Researcher: The target is a DUF3572 domain-containing protein from Devosia.

Target sequence: MTFTSRFPEDEKKQKSTSHKQFAEAALGYLAAAPDELARFMAAAGYDPDQLRSAIDSNELDLALMDYFATNEPALLAMCSNMKLDVESFMAAWRRLNGAL

Starting nanobody, numbered sequentially: QVQLVESGGGLVQAGDSLTLSCAASGRTDRIRSMGWFRQHPGKEREFVASIRLSLGTTYYADSVKGRFTISRDDVKNMVYLQMNSLKPEDTAVYYCAAGRLYRNPHLEENYDYWGQGTQVTVSS

Predicted structure:
Amino acid sequence: MTFTSRFPEDEKKQKSTSHKQFAEAALGYLAAAPDELARFMAAAGYDPDQLRSAIDSNELDLALMDYFATNEPALLAMCSNMKLDVESFMAAWRRLNGAL
Amino acid sequence: QVQLVESGGGLVQAGDSLTLSCAASGRTDRIRSMGWFRQHPGKEREFVASIRLSLGTTYYADSVKGRFTISRDDVKNMVYLQMNSLKPEDTAVYYCAAGRLYRNPHLEENYDYWGQGTQVTVSS
């Protein structure tokens, strides 16, 4: 019998947040949109080395969500391109920022 | 919602060291960055240092690089500014700031909460 203590806690922590799906889509969009990528990097304060270091981090996920949630033209373009529902994105972002 | 309280300011001699502390309380689970700004008499507040709380990435104004170090204690909800090799031109009121979004750390408008400030005076 093999028991690993990682699965229950890791699965709870990692599986259930829709913001990770949105952040992945946002990053994918930016990879194909160099002008918007440059604007994101300036707004979030990343240089290229810092962005690379942040890949797969919760910090980058949150920075991507913050950028698009507060830049409506970019949000609409990204959601259209990536076939995402804008209201679902905004609901996920609001959950990350608590009850405002 | 979030309260920030600075401590550790005072009067020191040029070349001395001083550590500022910032205690965060309240709803701190949504704080993404904390930093320090300073205001010289008659001037606008200027950026000093910032730390992103997820990865611990740090940012410094050019005027303090190599002399100041920002650090954190997540258990105590504290952020510190270690100031070494102090100069008279470091004399200012130092403000702790906290932001809820991951934004460019150099811009004071990207910070949502502010402390009352602590005076640092460096005499020659």

Modeller: All structures and outcomes here are computed predictions, untested by experiment.

Researcher: What does S54->R do in the binder's CDR2?

Modeller: Predicted binding is weaker. Serine sits against target E59, whereas arginine only grazes target L62. Binder R32 gains a salt bridge to target D66, but L55 loses its backbone hydrogen bond to E59, suggesting that the longer side chain unsettles the loop.

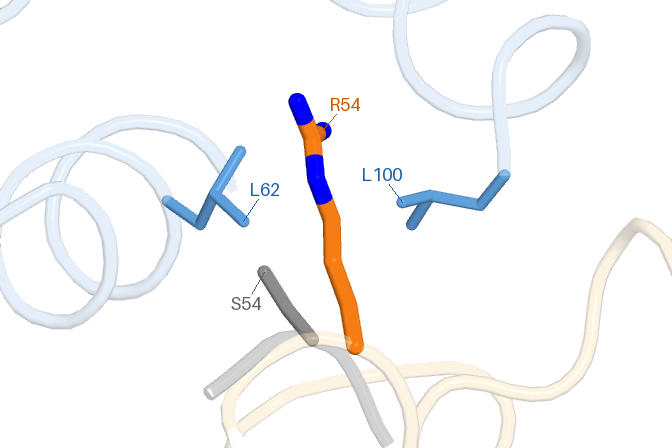
S54->R near target L62 and L100, with the old side chain gray, the new one orange and target residues blue. Each close-up shows one of several predicted models, with close polar atoms joined by dashes; the text follows the consensus of the predictions, so the two can differ.

Researcher: And R27->F/P105->T, in CDR1 and CDR3?

Modeller: Computed binding is essentially unchanged. R27 only brushes target A99, and P105 target A44 and G45. Neither replacement makes a lasting contact, so both positions look peripheral.

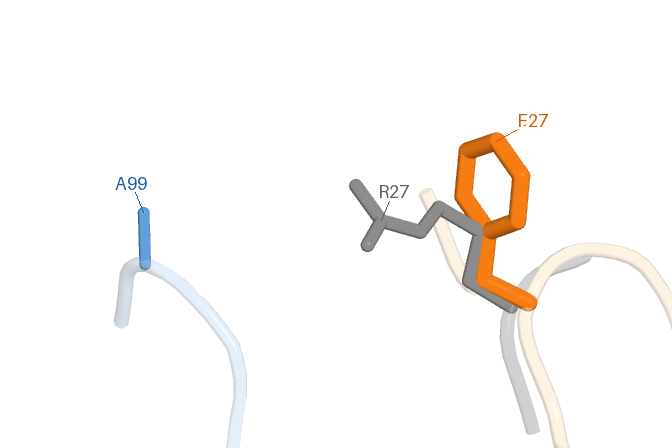
R27->F beside target A99.

Researcher: How about S54->K/N104->F?

Modeller: Predicted affinity falls sharply, and no reliable binding arrangement emerges. N104 in CDR3 normally hydrogen-bonds to the backbone of target A42 and A43 and rests against G45. Phenylalanine lacks the polar side chain that suits exposed backbone, though the lysine may also contribute.

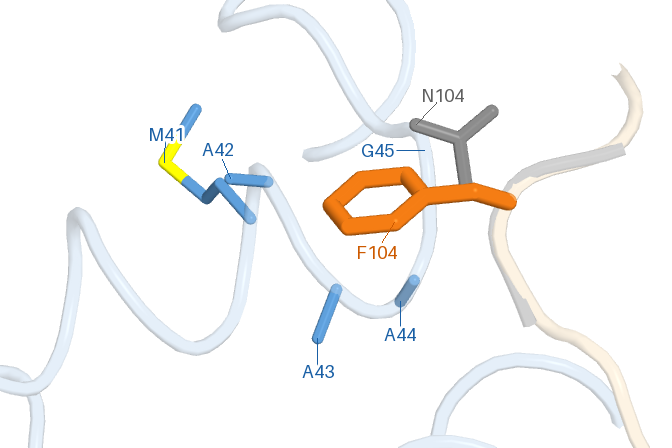
N104->F with target residues M41 to G45.

Researcher: What about P105->N alone?

Modeller: Predicted affinity holds level. The faint contact with target A44 and G45 disappears, so proline seems dispensable. The starting design remains the incumbent.

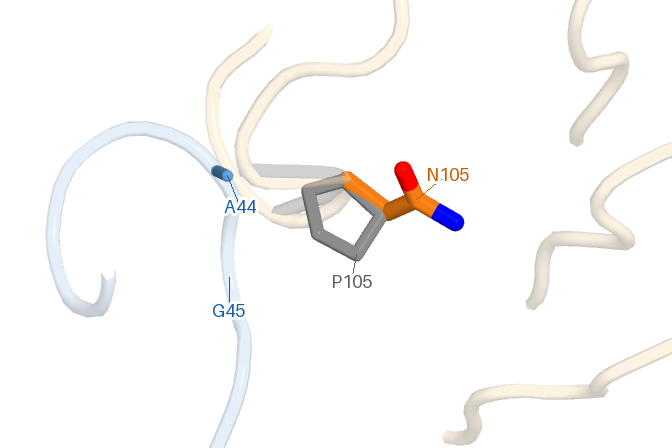
P105->N beside target A44 and G45.

Researcher: How does the R103->A/N104->M mutant fare?

Modeller: Computed binding goes down steeply, leaving its placement uncertain. Alanine cannot supply R103's hydrogen bond to target T70, and methionine lacks N104's amide. Losing two neighboring polar groups plausibly loosens CDR3, but their shares can't be separated.

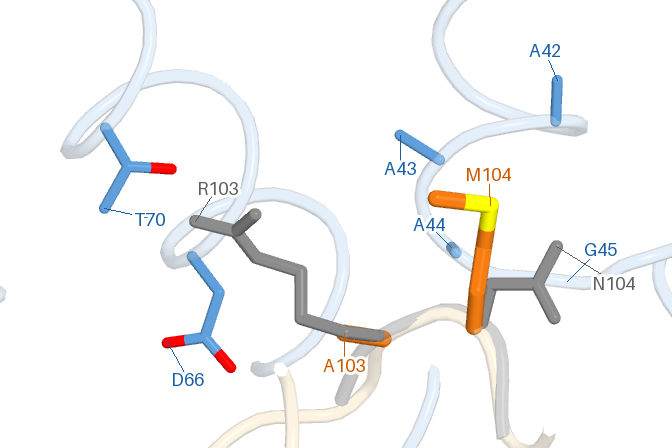
R103->A/N104->M with target A42 to G45, D66 and T70.

Researcher: And Y102->L/P105->K, both in CDR3?

Modeller: The pair is computed to be unfavorable. Leucine keeps tyrosine's contacts with target E59, L62 and A63 and its backbone hydrogen bond to D66, while lysine skims G45. In the binder's CDR2, S54 and L55 lose contacts to target E59, though T57 gains one. Neither swap is clearly responsible.

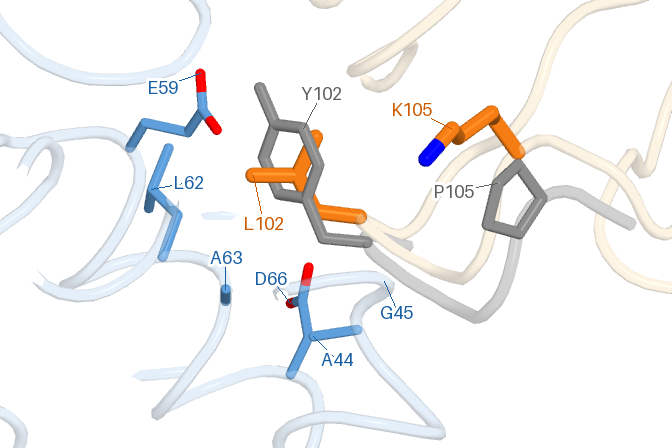
Y102->L/P105->K with target A44, G45, E59, L62, A63 and D66.

Researcher: What happens with Y102->R?

Modeller: Predicted binding is far weaker, with no trustworthy pose. Despite the acidic residues nearby, tyrosine lies against the target's nonpolar L62 and A63, probably a poor place for a charged side chain.

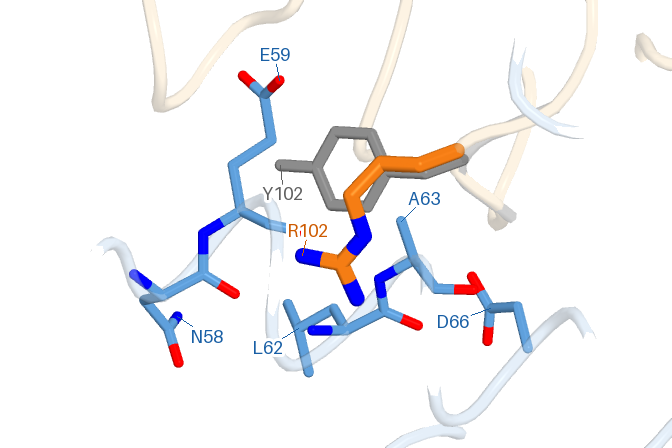
Y102->R with target E59, L62, A63 and D66.

Researcher: And R52->L in CDR2?

Modeller: Predicted affinity falls a long way, and the complex cannot be placed with confidence. R52 forms a salt bridge with target E59 and hydrogen-bonds to Y46 and the backbone of A44. Leucine can do none of this, so the arginine appears to be an anchor.

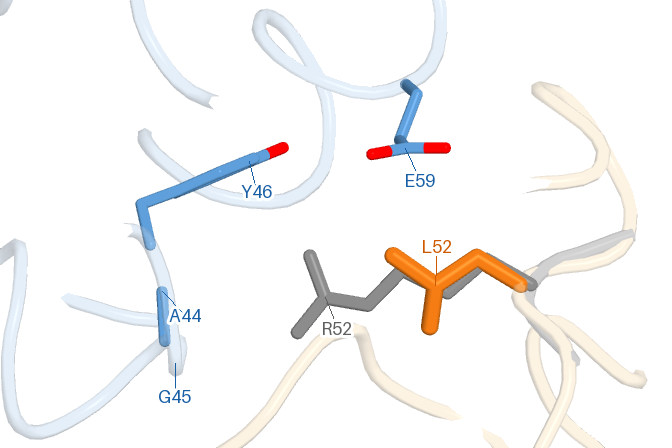
R52->L with target A44, G45, Y46 and E59.

Researcher: What does S54->N/R103->F give?

Modeller: Computed binding goes down. Phenylalanine lies against target D66 and T70 but gives up the hydrogen bond to T70. Asparagine leaves target E59 and just reaches F7, while binder L55 loses its backbone bond to E59. Either swap could be costly.

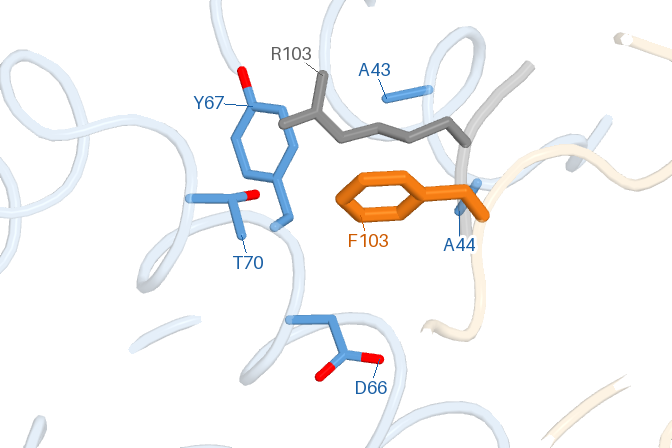
R103->F with target D66, Y67 and T70.

Researcher: How about Y102->H/R103->K?

Modeller: Predicted binding is stronger, and this mutant becomes the incumbent. Histidine gives up target E59 but keeps L62, A63 and the backbone bond to D66, adding another hydrogen bond to D66. Lysine retains the positive charge while only brushing target A43, A44 and T70. The extra bond may help, but neither swap is isolated.

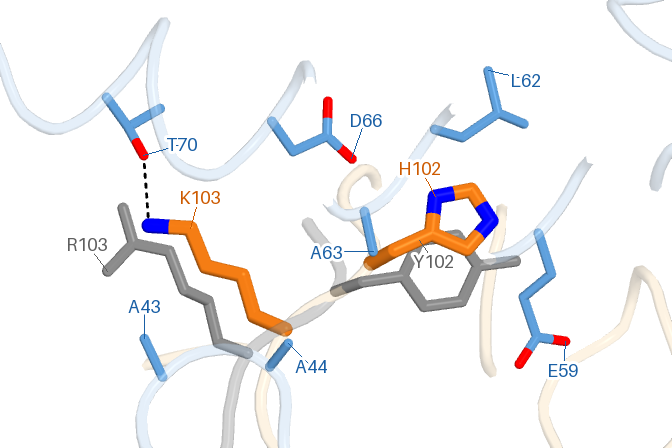
Y102->H/R103->K with target L62, A63, D66 and T70.

Researcher: On that background, what about I31->V/L55->R?

Modeller: Predicted affinity rises, so both swaps carry forward. Leucine simply rests against target E59, whereas arginine adds a salt bridge to it and a hydrogen bond to the backbone of S53. Binder S54 also gains a hydrogen bond to E59. V31, in CDR1, only grazes target F3, making charge pairing the likelier explanation.

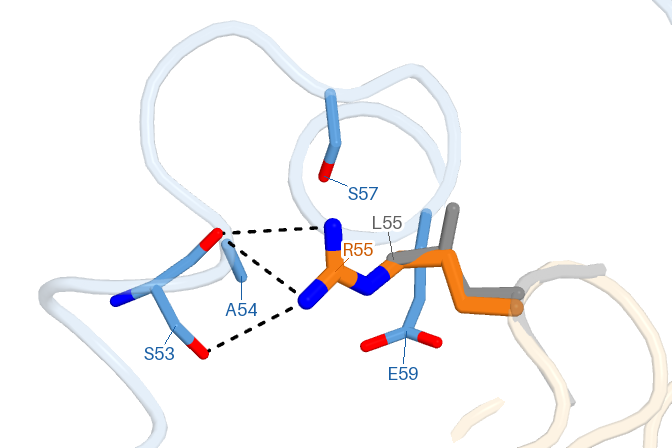
L55->R with target S53, A54, S57 and E59.

Researcher: And D29->F/P105->Q?

Modeller: This is computed to be strongly unfavorable. D29 in CDR1 sits against target M1 and R6, where its negative charge may suit the arginine. Phenylalanine merely skims target T2, F3 and F7, and glutamine stays as peripheral as proline. Binder S54 and K103 also lose hydrogen bonds to target E59 and T70, respectively. I suspect D29->F, without a single swap to confirm it.

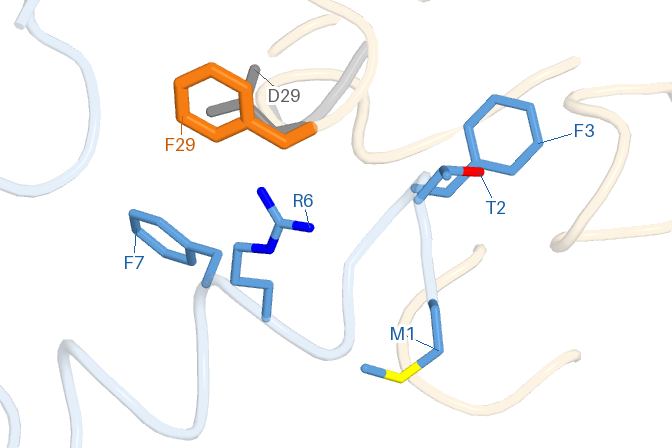
D29->F with target M1, T2, F3, R6 and F7.

Researcher: What does H102->L do?

Modeller: Computed binding goes up, giving a new incumbent. Leucine keeps target L62, A63 and the backbone bond to D66, and also reaches E59. Binder R52 and T57 gain hydrogen bonds to target Y46 and E59, respectively, while S54 loses its own. A nonpolar side chain seems to suit this helical patch. The earlier loss with leucine here may reflect P105->K or the different background.

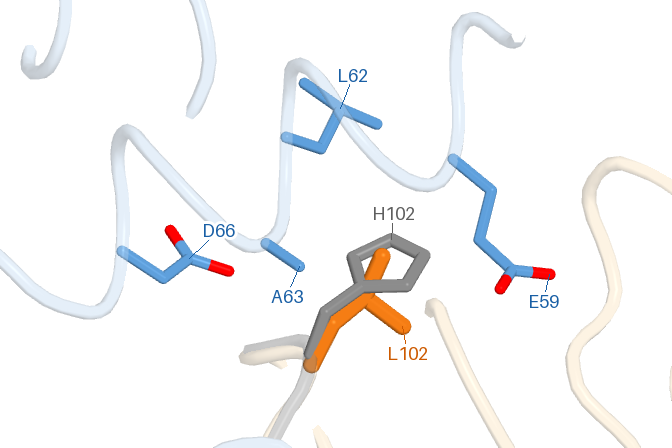
H102->L with target E59, L62, A63 and D66.

Researcher: What if R55->L restores the original residue?

Modeller: Predicted binding is weaker. Leucine touches target S57 and E59 but cannot form the salt bridge, and those hydrogen bonds from binder R52 and T57 disappear. This single swap supports a real contribution from R55.

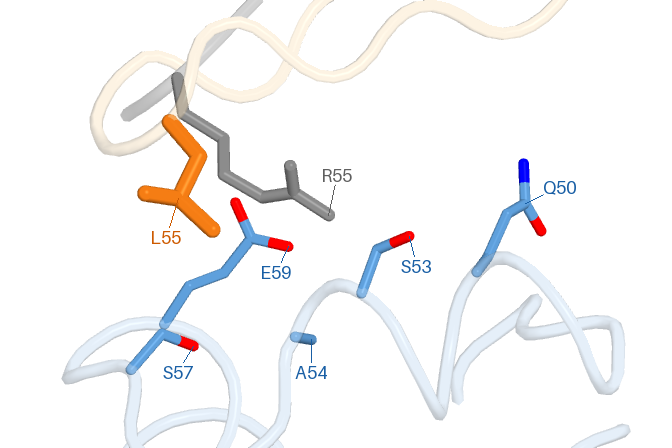
R55->L with target S53, A54, S57 and E59.

Researcher: And R30->N/R55->L?

Modeller: Predicted affinity falls steeply. The salt bridge to target E59 goes again. In CDR1, R30 lies against target N97 and hydrogen-bonds to its backbone, whereas the shorter asparagine only brushes L96 to G98. The loss exceeds that from R55->L alone, suggesting that arginine's reach matters at position 30.

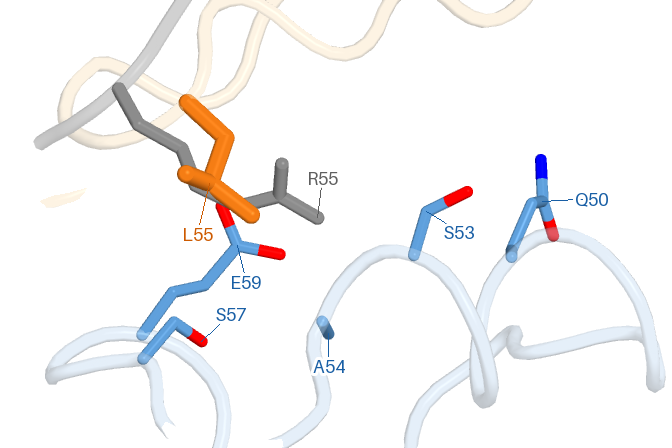
R55->L with target A54, S57 and E59.

Researcher: How does V31->I/S54->F fare?

Modeller: Computed binding goes down. Isoleucine just reaches target F3. Phenylalanine contacts target F7, E59 and L62 where serine only grazes E59, but binder R55 loses its salt bridge and T57 its hydrogen bond to E59. The ring may crowd out these polar interactions, although the swaps aren't separated.

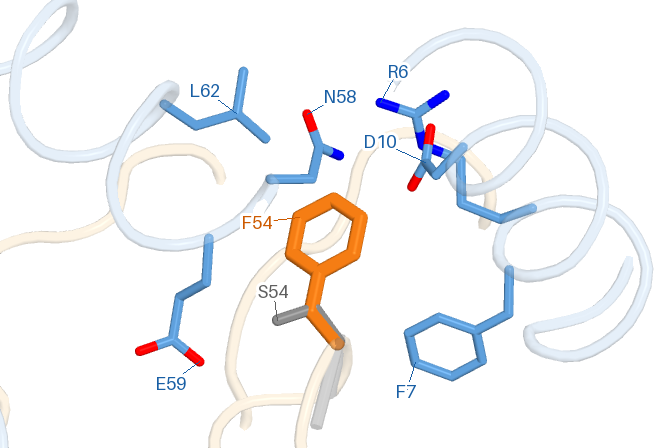
S54->F with target F7, E59 and L62.

Researcher: Which design is best overall?

Modeller: The incumbent carrying I31->V/L55->R/Y102->L/R103->K. Its predicted binding is far stronger than the starting design's, and its interface is modelled with confidence.

Final sequence: QVQLVESGGGLVQAGDSLTLSCAASGRTDRVRSMGWFRQHPGKEREFVASIRLSRGTTYYADSVKGRFTISRDDVKNMVYLQMNSLKPEDTAVYYCAAGRLLKNPHLEENYDYWGQGTQVTVSS

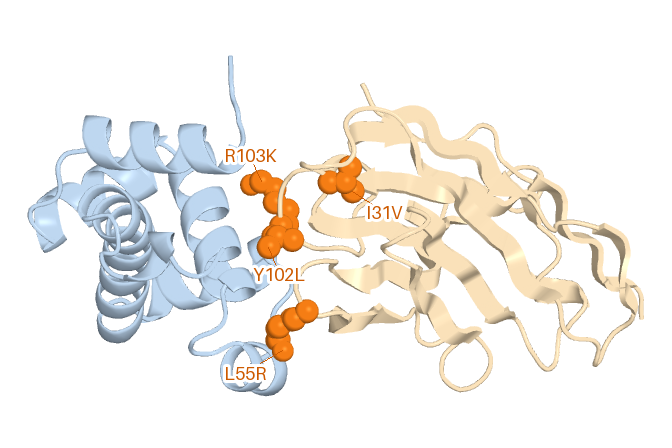
The final complex, with the target pale blue, the binder pale orange and side chains that differ from the start as orange spheres.

Researcher: What does this target want from a binder?

Modeller: The predictions favor positive charge and hydrogen-bond donors around target E59, supplied by binder R52, R55 and T57. Beside them they favor a small residue at 54, since every mutant enlarging it fares worse.

In CDR3, they favor leucine at 102 against target L62 and A63, with its backbone bonded to D66 and binder L101 alongside. Position 103 suits a long donor such as lysine for target T70, and 104 an asparagine against the backbone of target A42 and A43. In CDR1, R30 and R32 reach the backbone of target N97 and L96.

Avoid arginine at 102, leucine at 52 or 55, and shortening R30. Nonpolar replacements at 29, 103 and 104 also look risky, though that evidence comes from paired swaps. Positions 27 and 105 offer no predicted gain.